The target is profilin from octopus.

Target sequence: MSWEDWGRCLKETQTGAIAANECGIYSLEGLPWYTSNKQLDSETVKELAKVFSDASVCSVMYRGSKYFKIQIDENMAKFKCSERGLVVGLGNGFILVAETDGPSNPLCNCVVALNHVLQALNNAQIGQ

Starting minibinder sequence: GSRESSFTAEDMAEYIKILEEYFDKGDFDAIAYLLGTLLNVIRDDKELRKILRKMFKAAKRGDKSGVRKFLRALKRYVRKKMRQ

This is the structural model for those sequences.
């Protein structure tokens, strides 16, 4: 699969449900492997990754807006900014980013789509 | 510094907006997840932690009136902190 194919898998679940409005796939160093919109700078990518190692972080700055952490586990973090949502996935050597602009792109669908891509890329050892 | 997380009253006010959205939808699982996340962030404010723990217990048992009560208590706490 191409990187654009993986981008499509973040925007739509395997069952065809609408997921992320915009997404990106980055190395842990912040190099873009795929972006559907303007790429994030490397410092933003690194700050997103830090959420998984620093439990005291309650928020992140993402594209000029403050997003508040609402749920996190060892490899996925969910954030909200008003009606907008953000899901970040921590893979083996990579970061997945999926954002939604409101109810038409439900955050729960972004989580399902992101988890699928996260598992597939980890199984393929892409970040290795 | 910023790594020690200067969790502010303004930050809590934003979380209250999210909690109200979930409360209006009746999504007590989302409320419980959010409160669990907050209890991992907030380490040193005993009064705040007490309110959050009570609301968490109410959400886990589906107690709508309990969640509403502690959400009101949380709002009062934040207004007090913003005056300081």
């Amino acid at each position: 699969m191409s990187w654009e194919d993986w981008g499509r898998c973040l925007k739509e679940t395997q069952t065809g449900a609408i997921a992320a409005n915009e997404c990106g796939i980055y190395s842990l160093e912040g190099l873009p492997w795929y972006t559907s919109n303007k790429q994030l700078d490397s410092e933003t990518v690194k700050e997103l990754a830090k959420v998984f190692s620093d439990a005291s972080v309650c928020s992140v700055m993402y594209r000029g807006s403050k997003y508040f952490k609402i749920q996190i586990d060892e490899n996925m973090a969910k954030f909200k900014c008003s009606e907008r949502g953000l899901v970040v996935g921590l893979g083996n050597g990579f970061i997945l980013v999926a954002e939604t602009d409101g109810p038409s792109n439900p955050l729960c669908n972004c989580v399902v789509a992101l988890n699928h891509v996260l598992q597939a890329l980890n199984n393929a050892q892409i970040g290795q | 510094g910023s790594r020690e997380s200067s969790f502010t009253a303004e930050d809590m006010a934003e979380y209250i907006k999210i909690l109200e959205e979930y409360f209006d939808k009746g999504d007590f699982d989302a409320i419980a997840y959010l409160l669990g996340t907050l209890l991992n962030v907030i380490r040193d404010d005993k009064e705040l932690r007490k309110i959050l723990r009570k609301m968490f217990k109410a959400a886990k048992r589906g107690d709508k009136s309990g969640v509403r009560k502690f959400l009101r208590a949380l709002k009062r706490y934040v207004r007090k902190k913003m005056r300081q």

Every structure and every judgment about binding here comes from computation, not from experiment.

The starting binder serves as the current lead, and the first design changes it with E21W+L34F. Binder Glu21, on helix 1, forms a salt bridge with target Lys80 while lying near the similarly charged target Glu83. Binder Leu34, on helix 2, rests against target Ile70. For binding to the target, E21W+L34F is predicted to be strongly detrimental. The binder can no longer be placed reliably, so its new contacts are unknown. Two bulky rings may crowd the interface, although their effects cannot be separated.

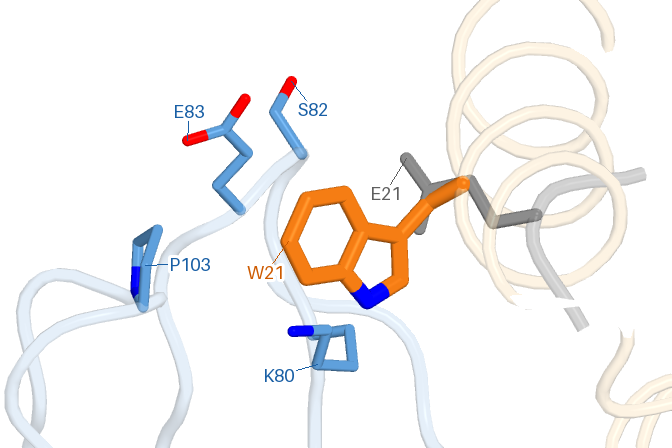
E21W near target Lys80, Ser82, Glu83 and Pro103, with the old side chain gray, the new one orange and target residues blue. Each close-up shows one of several predicted models, with close polar atoms joined by dashes; only those that persist from model to model count as bonds in the text.

R3A+S5V alters the binder's N-terminal loop, where Arg3 grazes target Ser56 and Ser5 has no lasting partner. The expectation is that this pair weakens binding relative to the current lead. Ala3 makes no consistent contact, and Val5 only brushes target Ser59. Such marginal changes do not explain the loss.

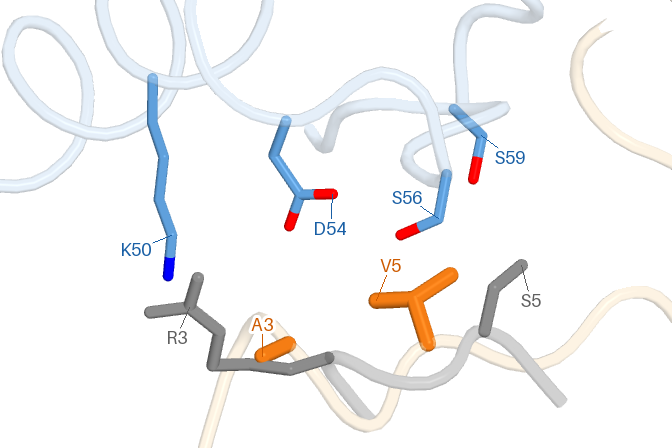
S5V and R3A, with target Lys50, Asp54, Ser56 and Ser59.

L34N+V41T changes the helix 2 residues that meet target Ile70 and Cys58, respectively. The predicted direction for binding is steeply downward, and no dependable bound arrangement emerges. Both edits put polar groups where hydrocarbon touched the target. Burying an amide or hydroxyl without a hydrogen-bond partner is costly, which may be the problem at either site.

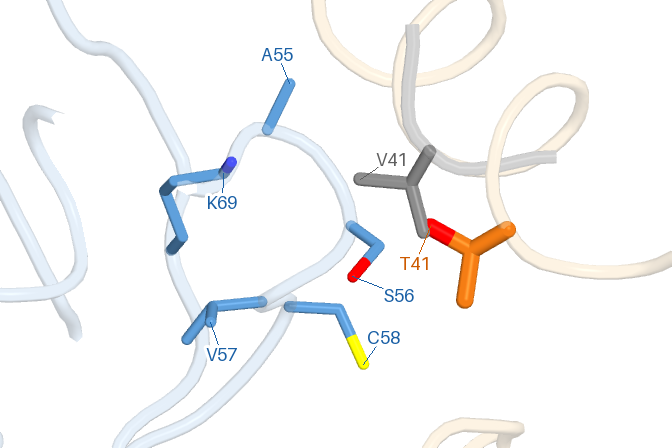
V41T beside target Ala55, Ser56, Val57, Cys58 and Lys69.

In Y33H+L34S, the binder residues replaced are Tyr33, which lies against target Gln71, and Leu34, the partner of target Ile70. The computed binding verdict is unfavorable. His33 still meets Gln71, but Ser34 hardly reaches Ile70. Elsewhere, binder Tyr15 loses its hydrogen bond to the target Cys58 backbone and its packing with target Lys69. Binder Ile18 leaves Ile70, and both it and binder Phe7 gain contact with target Phe68. Serine may be too small and polar to cover Ile70, letting the interface shift.

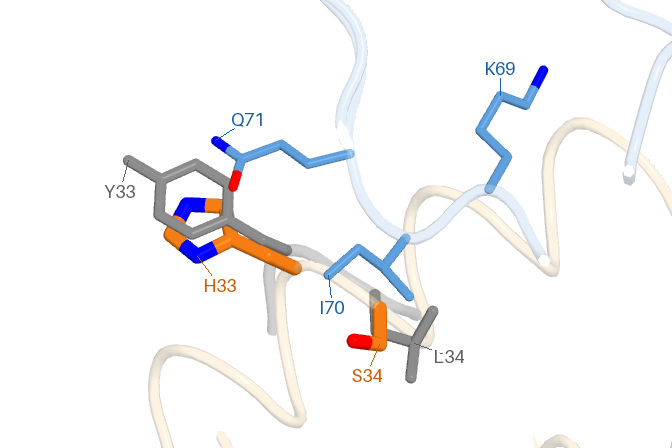
Y33H and L34S, with target Lys69, Ile70 and Gln71.

E21D+L34F shortens the acid that pairs with target Lys80 and puts a ring in place of the leucine at target Ile70. In terms of predicted binding, this is a large step backward from the current lead. The binder's position becomes uncertain. Both designs containing Phe34 fare badly, suggesting limited room there, but both also change binder Glu21.

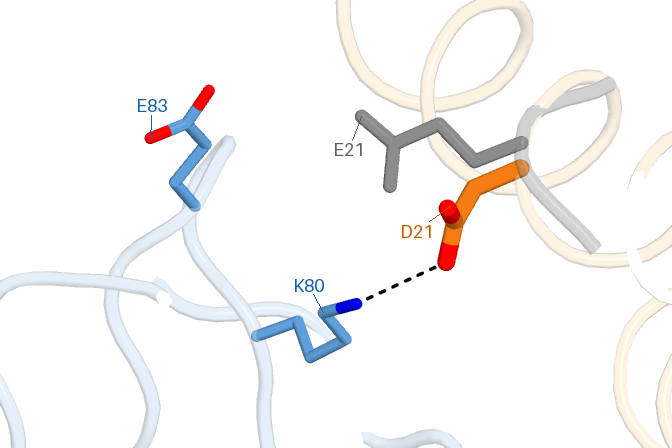
E21D, with target Lys80 and Glu83.

D11Q+Y33E edits both helices. Binder Asp11 forms a salt bridge with target Lys66 and touches target Phe68, while binder Tyr33 contacts target Gln71. For binding to profilin, the pair is modelled as highly detrimental, with no trustworthy complex to inspect. Glutamine lacks the charge for a salt bridge, and glutamate puts a charge where a neutral ring sat. Either could be responsible.

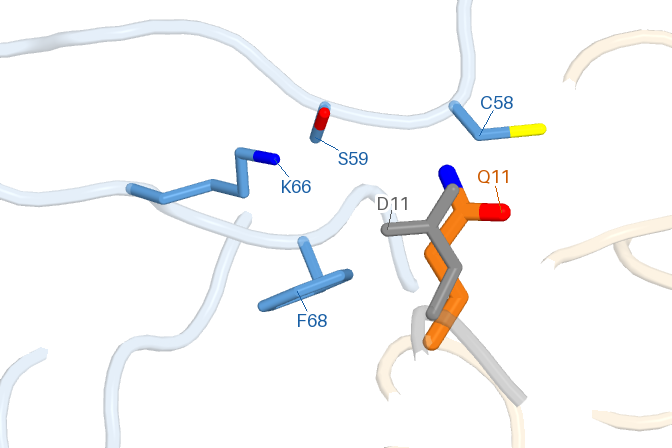
D11Q near target Cys58, Ser59, Lys66 and Phe68.

Next comes Y15K+L34I. Binder Tyr15, on helix 1, hydrogen-bonds to the backbones of target Cys58 and Lys69 and nestles against target Phe68 and Lys69. Binder Leu34 touches target Ile70. The prediction is that these edits greatly weaken binding, and no clear binding mode remains. Leucine to isoleucine is a modest change, so suspicion falls on Lys15, which cannot reproduce the ring and brings positive charge toward a target lysine.

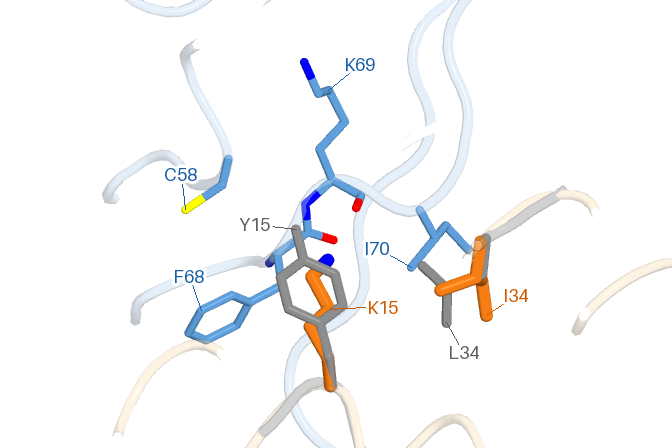
Y15K and L34I laid onto the earlier design's pose, with target Cys58, Phe68, Lys69 and Ile70.

R3S+Y15F replaces the loop arginine that skims target Ser56 and removes the hydroxyl from the tyrosine bonded to target Cys58 and Lys69. Computed binding moves sharply downward, leaving the binder without a well-defined placement. Phenylalanine keeps the ring but offers no side-chain hydrogen bonds, so the hydroxyl probably matters. The accompanying loop edit prevents a clean assignment.

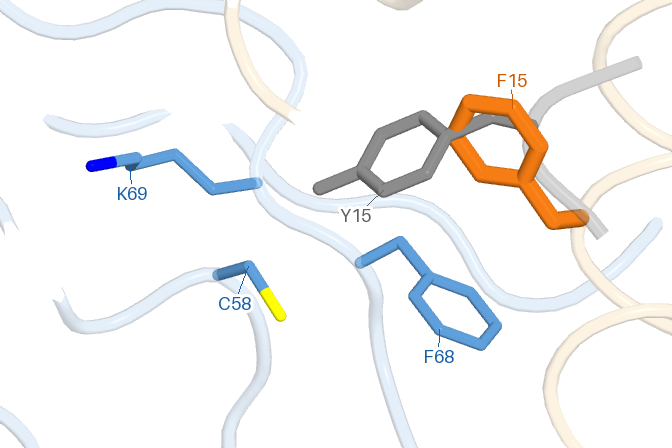
Y15F beside target Cys58, Phe68 and Lys69.

D11N+E14I neutralizes two acids on helix 1. Both touch target Phe68, and binder Asp11 also pairs with target Lys66. Here the predicted verdict on binding is very unfavorable, and the complex is too uncertain to read contacts from. Asparagine keeps roughly the shape of aspartate without its charge. As with Gln11, losing the salt bridge is a plausible cause, though neither edit appears alone.

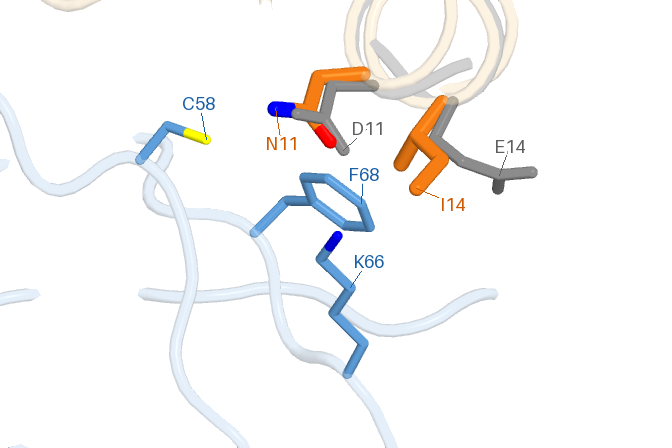
D11N and E14I laid onto the earlier design's pose, with target Cys58, Lys66 and Phe68.

F7H+E21D changes binder Phe7, a loop residue leaning on target Cys58, and binder Glu21, the partner of target Lys80. In modelled binding, the design is a step backward from the current lead. Neither His7 nor Asp21 stays in contact with the target. Binder Tyr15 also loses its packing with target Lys69, as does binder Ile18 with Lys80. Histidine may be too polar for Cys58, and aspartate too short to reach Lys80. Since a defined complex survives with Asp21 here, Phe34 looks the likelier cause of the larger loss with E21D+L34F.

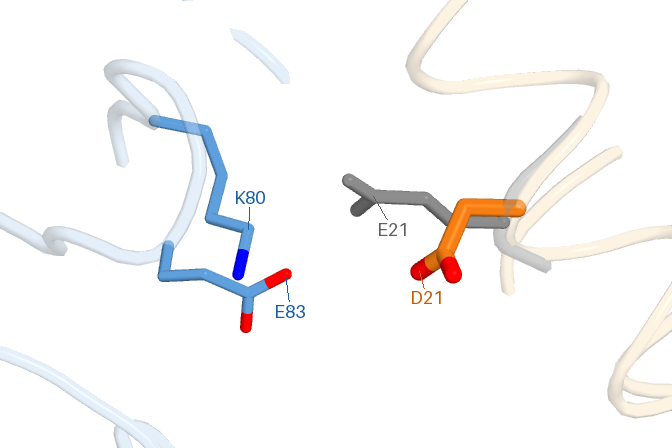
E21D alongside target Lys80 and Glu83.

F7L+L34V puts smaller hydrophobic side chains at the binder positions touching target Cys58 and Ile70. For binding to the target, the pair is predicted to be beneficial, and this design becomes the current lead. Leu7 still meets Cys58 and Val34 still meets Ile70. The salt bridge from binder Glu21 to target Lys80 disappears, so it seems dispensable. The smaller side chains may fit more comfortably, but the contacts alone do not explain the gain or show which edit supplies it.

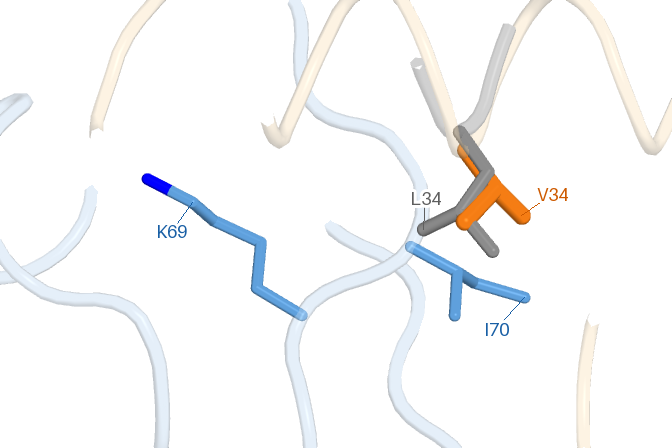
L34V, with target Lys69 and Ile70.

With F7L+L34V carried forward, the next design adds R3H+Y15R. Binder Arg3 now has no regular partner, while binder Tyr15 retains its contacts with target Cys58, Phe68 and Lys69. These edits are expected to weaken binding severely, and they yield no convincing complex. Like lysine, arginine is flexible and positive, and probably a poor substitute for a rigid ring that holds a hydroxyl against the target backbone.

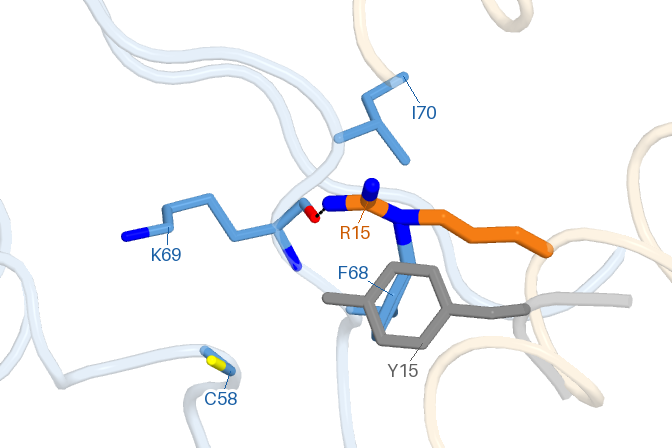
Y15R near target Cys58, Phe68, Lys69 and Ile70.

S2N+R3I changes two residues near the binder's N-terminus, neither of which consistently touches the target. The predicted direction for binding is upward, so both edits join the current lead. Asn2 and Ile3 make no persistent contacts themselves, but binder Ser6 gains a hydrogen bond to the backbone of target Ser56. The benefit may be indirect, arising from a change in how the loop lies.

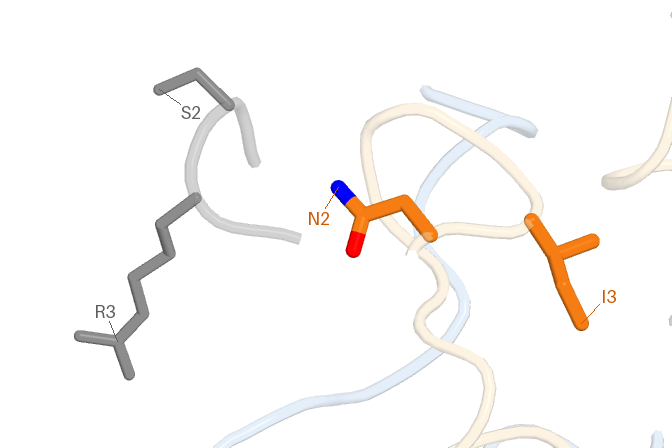
R3I and S2N, with the old binder laid onto the new pose and no target residue close enough to draw.

E14H+Y33N replaces binder Glu14, which sits against target Phe68, and binder Tyr33, which sits against target Gln71. The computed binding verdict is about neutral, and the current lead stays as it is. His14 keeps the Phe68 contact, while Asn33 keeps the Gln71 contact and adds a hydrogen bond to it. An extra hydrogen bond need not help, since its partners must give up bonds to water. The apparent tolerance for losing the Glu14 charge also points toward Asp11 as the more important acid.

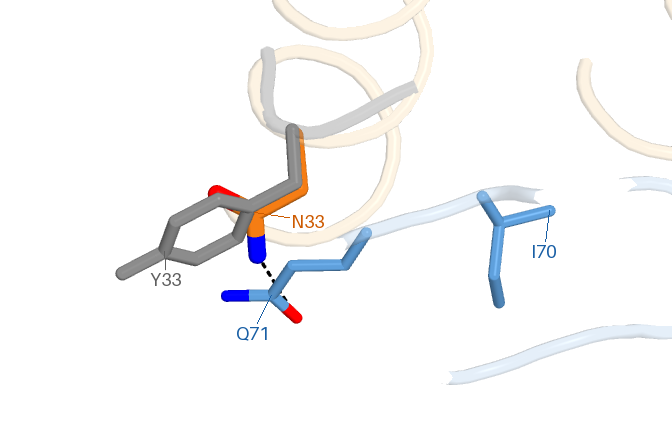
Y33N beside target Ile70 and Gln71.

In I18Q+Y33V, the helix 1 residue Ile18 starts out against target Ile70 and Lys80, and binder Tyr33 against target Gln71. In terms of predicted binding, this design falls far behind the current lead, with no reliable placement on the target. Position 33 has already accepted a smaller side chain, so Gln18 is the stronger suspect. Its amide probably suits the hydrocarbon surface of Ile70 poorly.

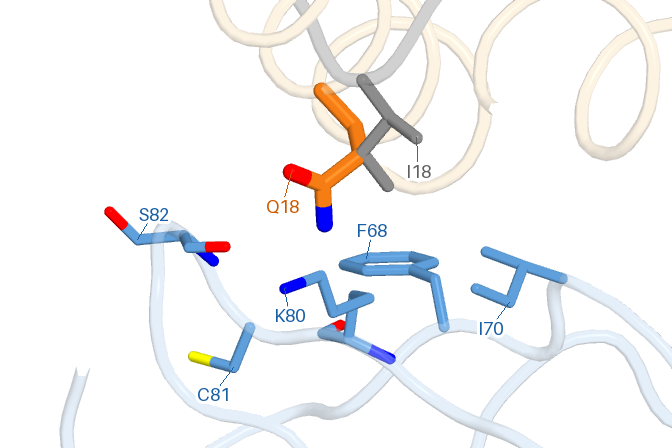
I18Q among target Phe68, Ile70, Lys80, Cys81 and Ser82.

Y33I+V41I places isoleucine at two helix 2 positions, where Tyr33 touches target Gln71 and Val41 touches target Cys58. For binding to profilin, the pair is computed to be beneficial, and both edits enter the current lead. Ile33 preserves the Gln71 contact, and Ile41 reaches target Lys69 as well as Cys58. The extra carbon at position 41 may fill spare space, although Ile33 could share the credit.

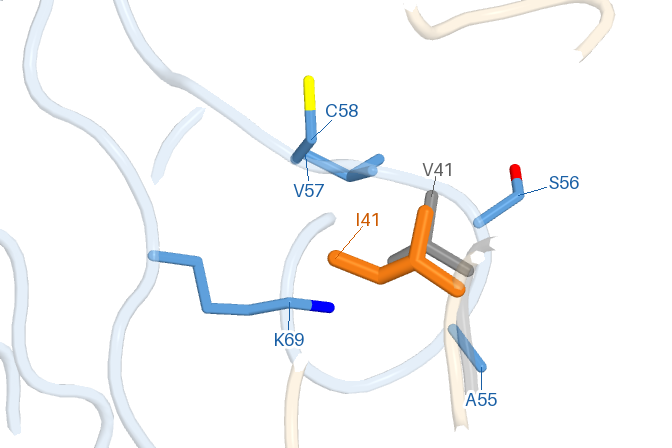
V41I, with target Ala55, Ser56, Val57, Cys58 and Lys69.

I18E+V34N changes two binder residues that meet target Ile70 from different helices, with Ile18 also touching target Lys80. The expectation is that this pair weakens binding greatly, so it is not kept. No credible bound structure emerges. Glutamate could in principle pair with Lys80, but surrounding Ile70 with a charge and an amide probably costs more than that pairing would repay.

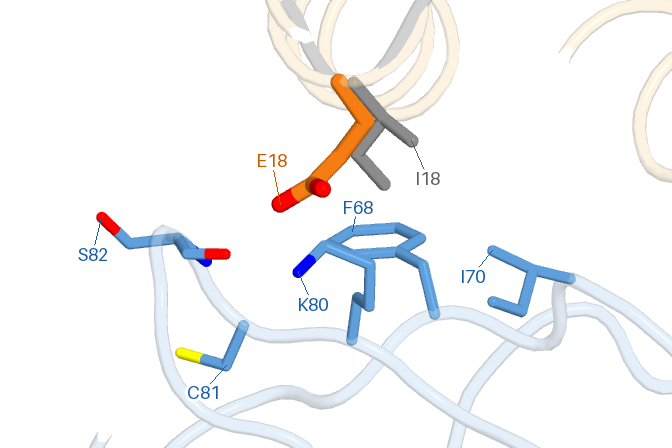
I18E laid onto the earlier design's pose, with target Phe68, Ile70, Lys80, Cys81 and Ser82.

The best design overall carries S2N+R3I+F7L+Y33I+L34V+V41I. It is predicted to bind far better than the starting binder, and its interface is modelled with confidence.

Final sequence: GNIESSLTAEDMAEYIKILEEYFDKGDFDAIAIVLGTLLNIIRDDKELRKILRKMFKAAKRGDKSGVRKFLRALKRYVRKKMRQ

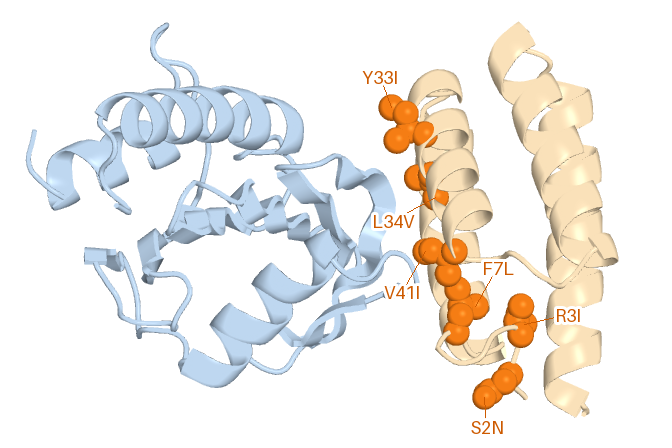
The whole final complex, with the target pale blue, the binder pale orange and side chains that differ from the start as orange spheres.

Against this profilin, the predictions favor a binder that covers the target strand from Lys66 to Gln71 and the nearby loop around Cys58. On helix 1, they favor tyrosine at position 15, for its ring and its hydrogen bonds to the target backbone, and aspartate at position 11, opposite target Lys66. Binder Thr37 touches target Lys69 and Ile70 and hydrogen-bonds to the Ile70 backbone, while binder Ser6 bonds to the target Ser56 backbone, but no edit tests either one.

Around these polar contacts, the predictions favor aliphatic side chains of moderate size: binder Ile18 and Val34 at target Ile70, and binder Leu7 and Ile41 at target Cys58. Binder positions 14 and 33 appear more permissive, and the salt bridge from binder Glu21 seems optional. Because every edit comes paired with another, these preferences remain inferences. The changes that the predictions argue against are replacing Tyr15, neutralizing Asp11, putting an aromatic ring at position 34, and introducing polar or charged side chains at binder positions 7, 18, 34 and 41.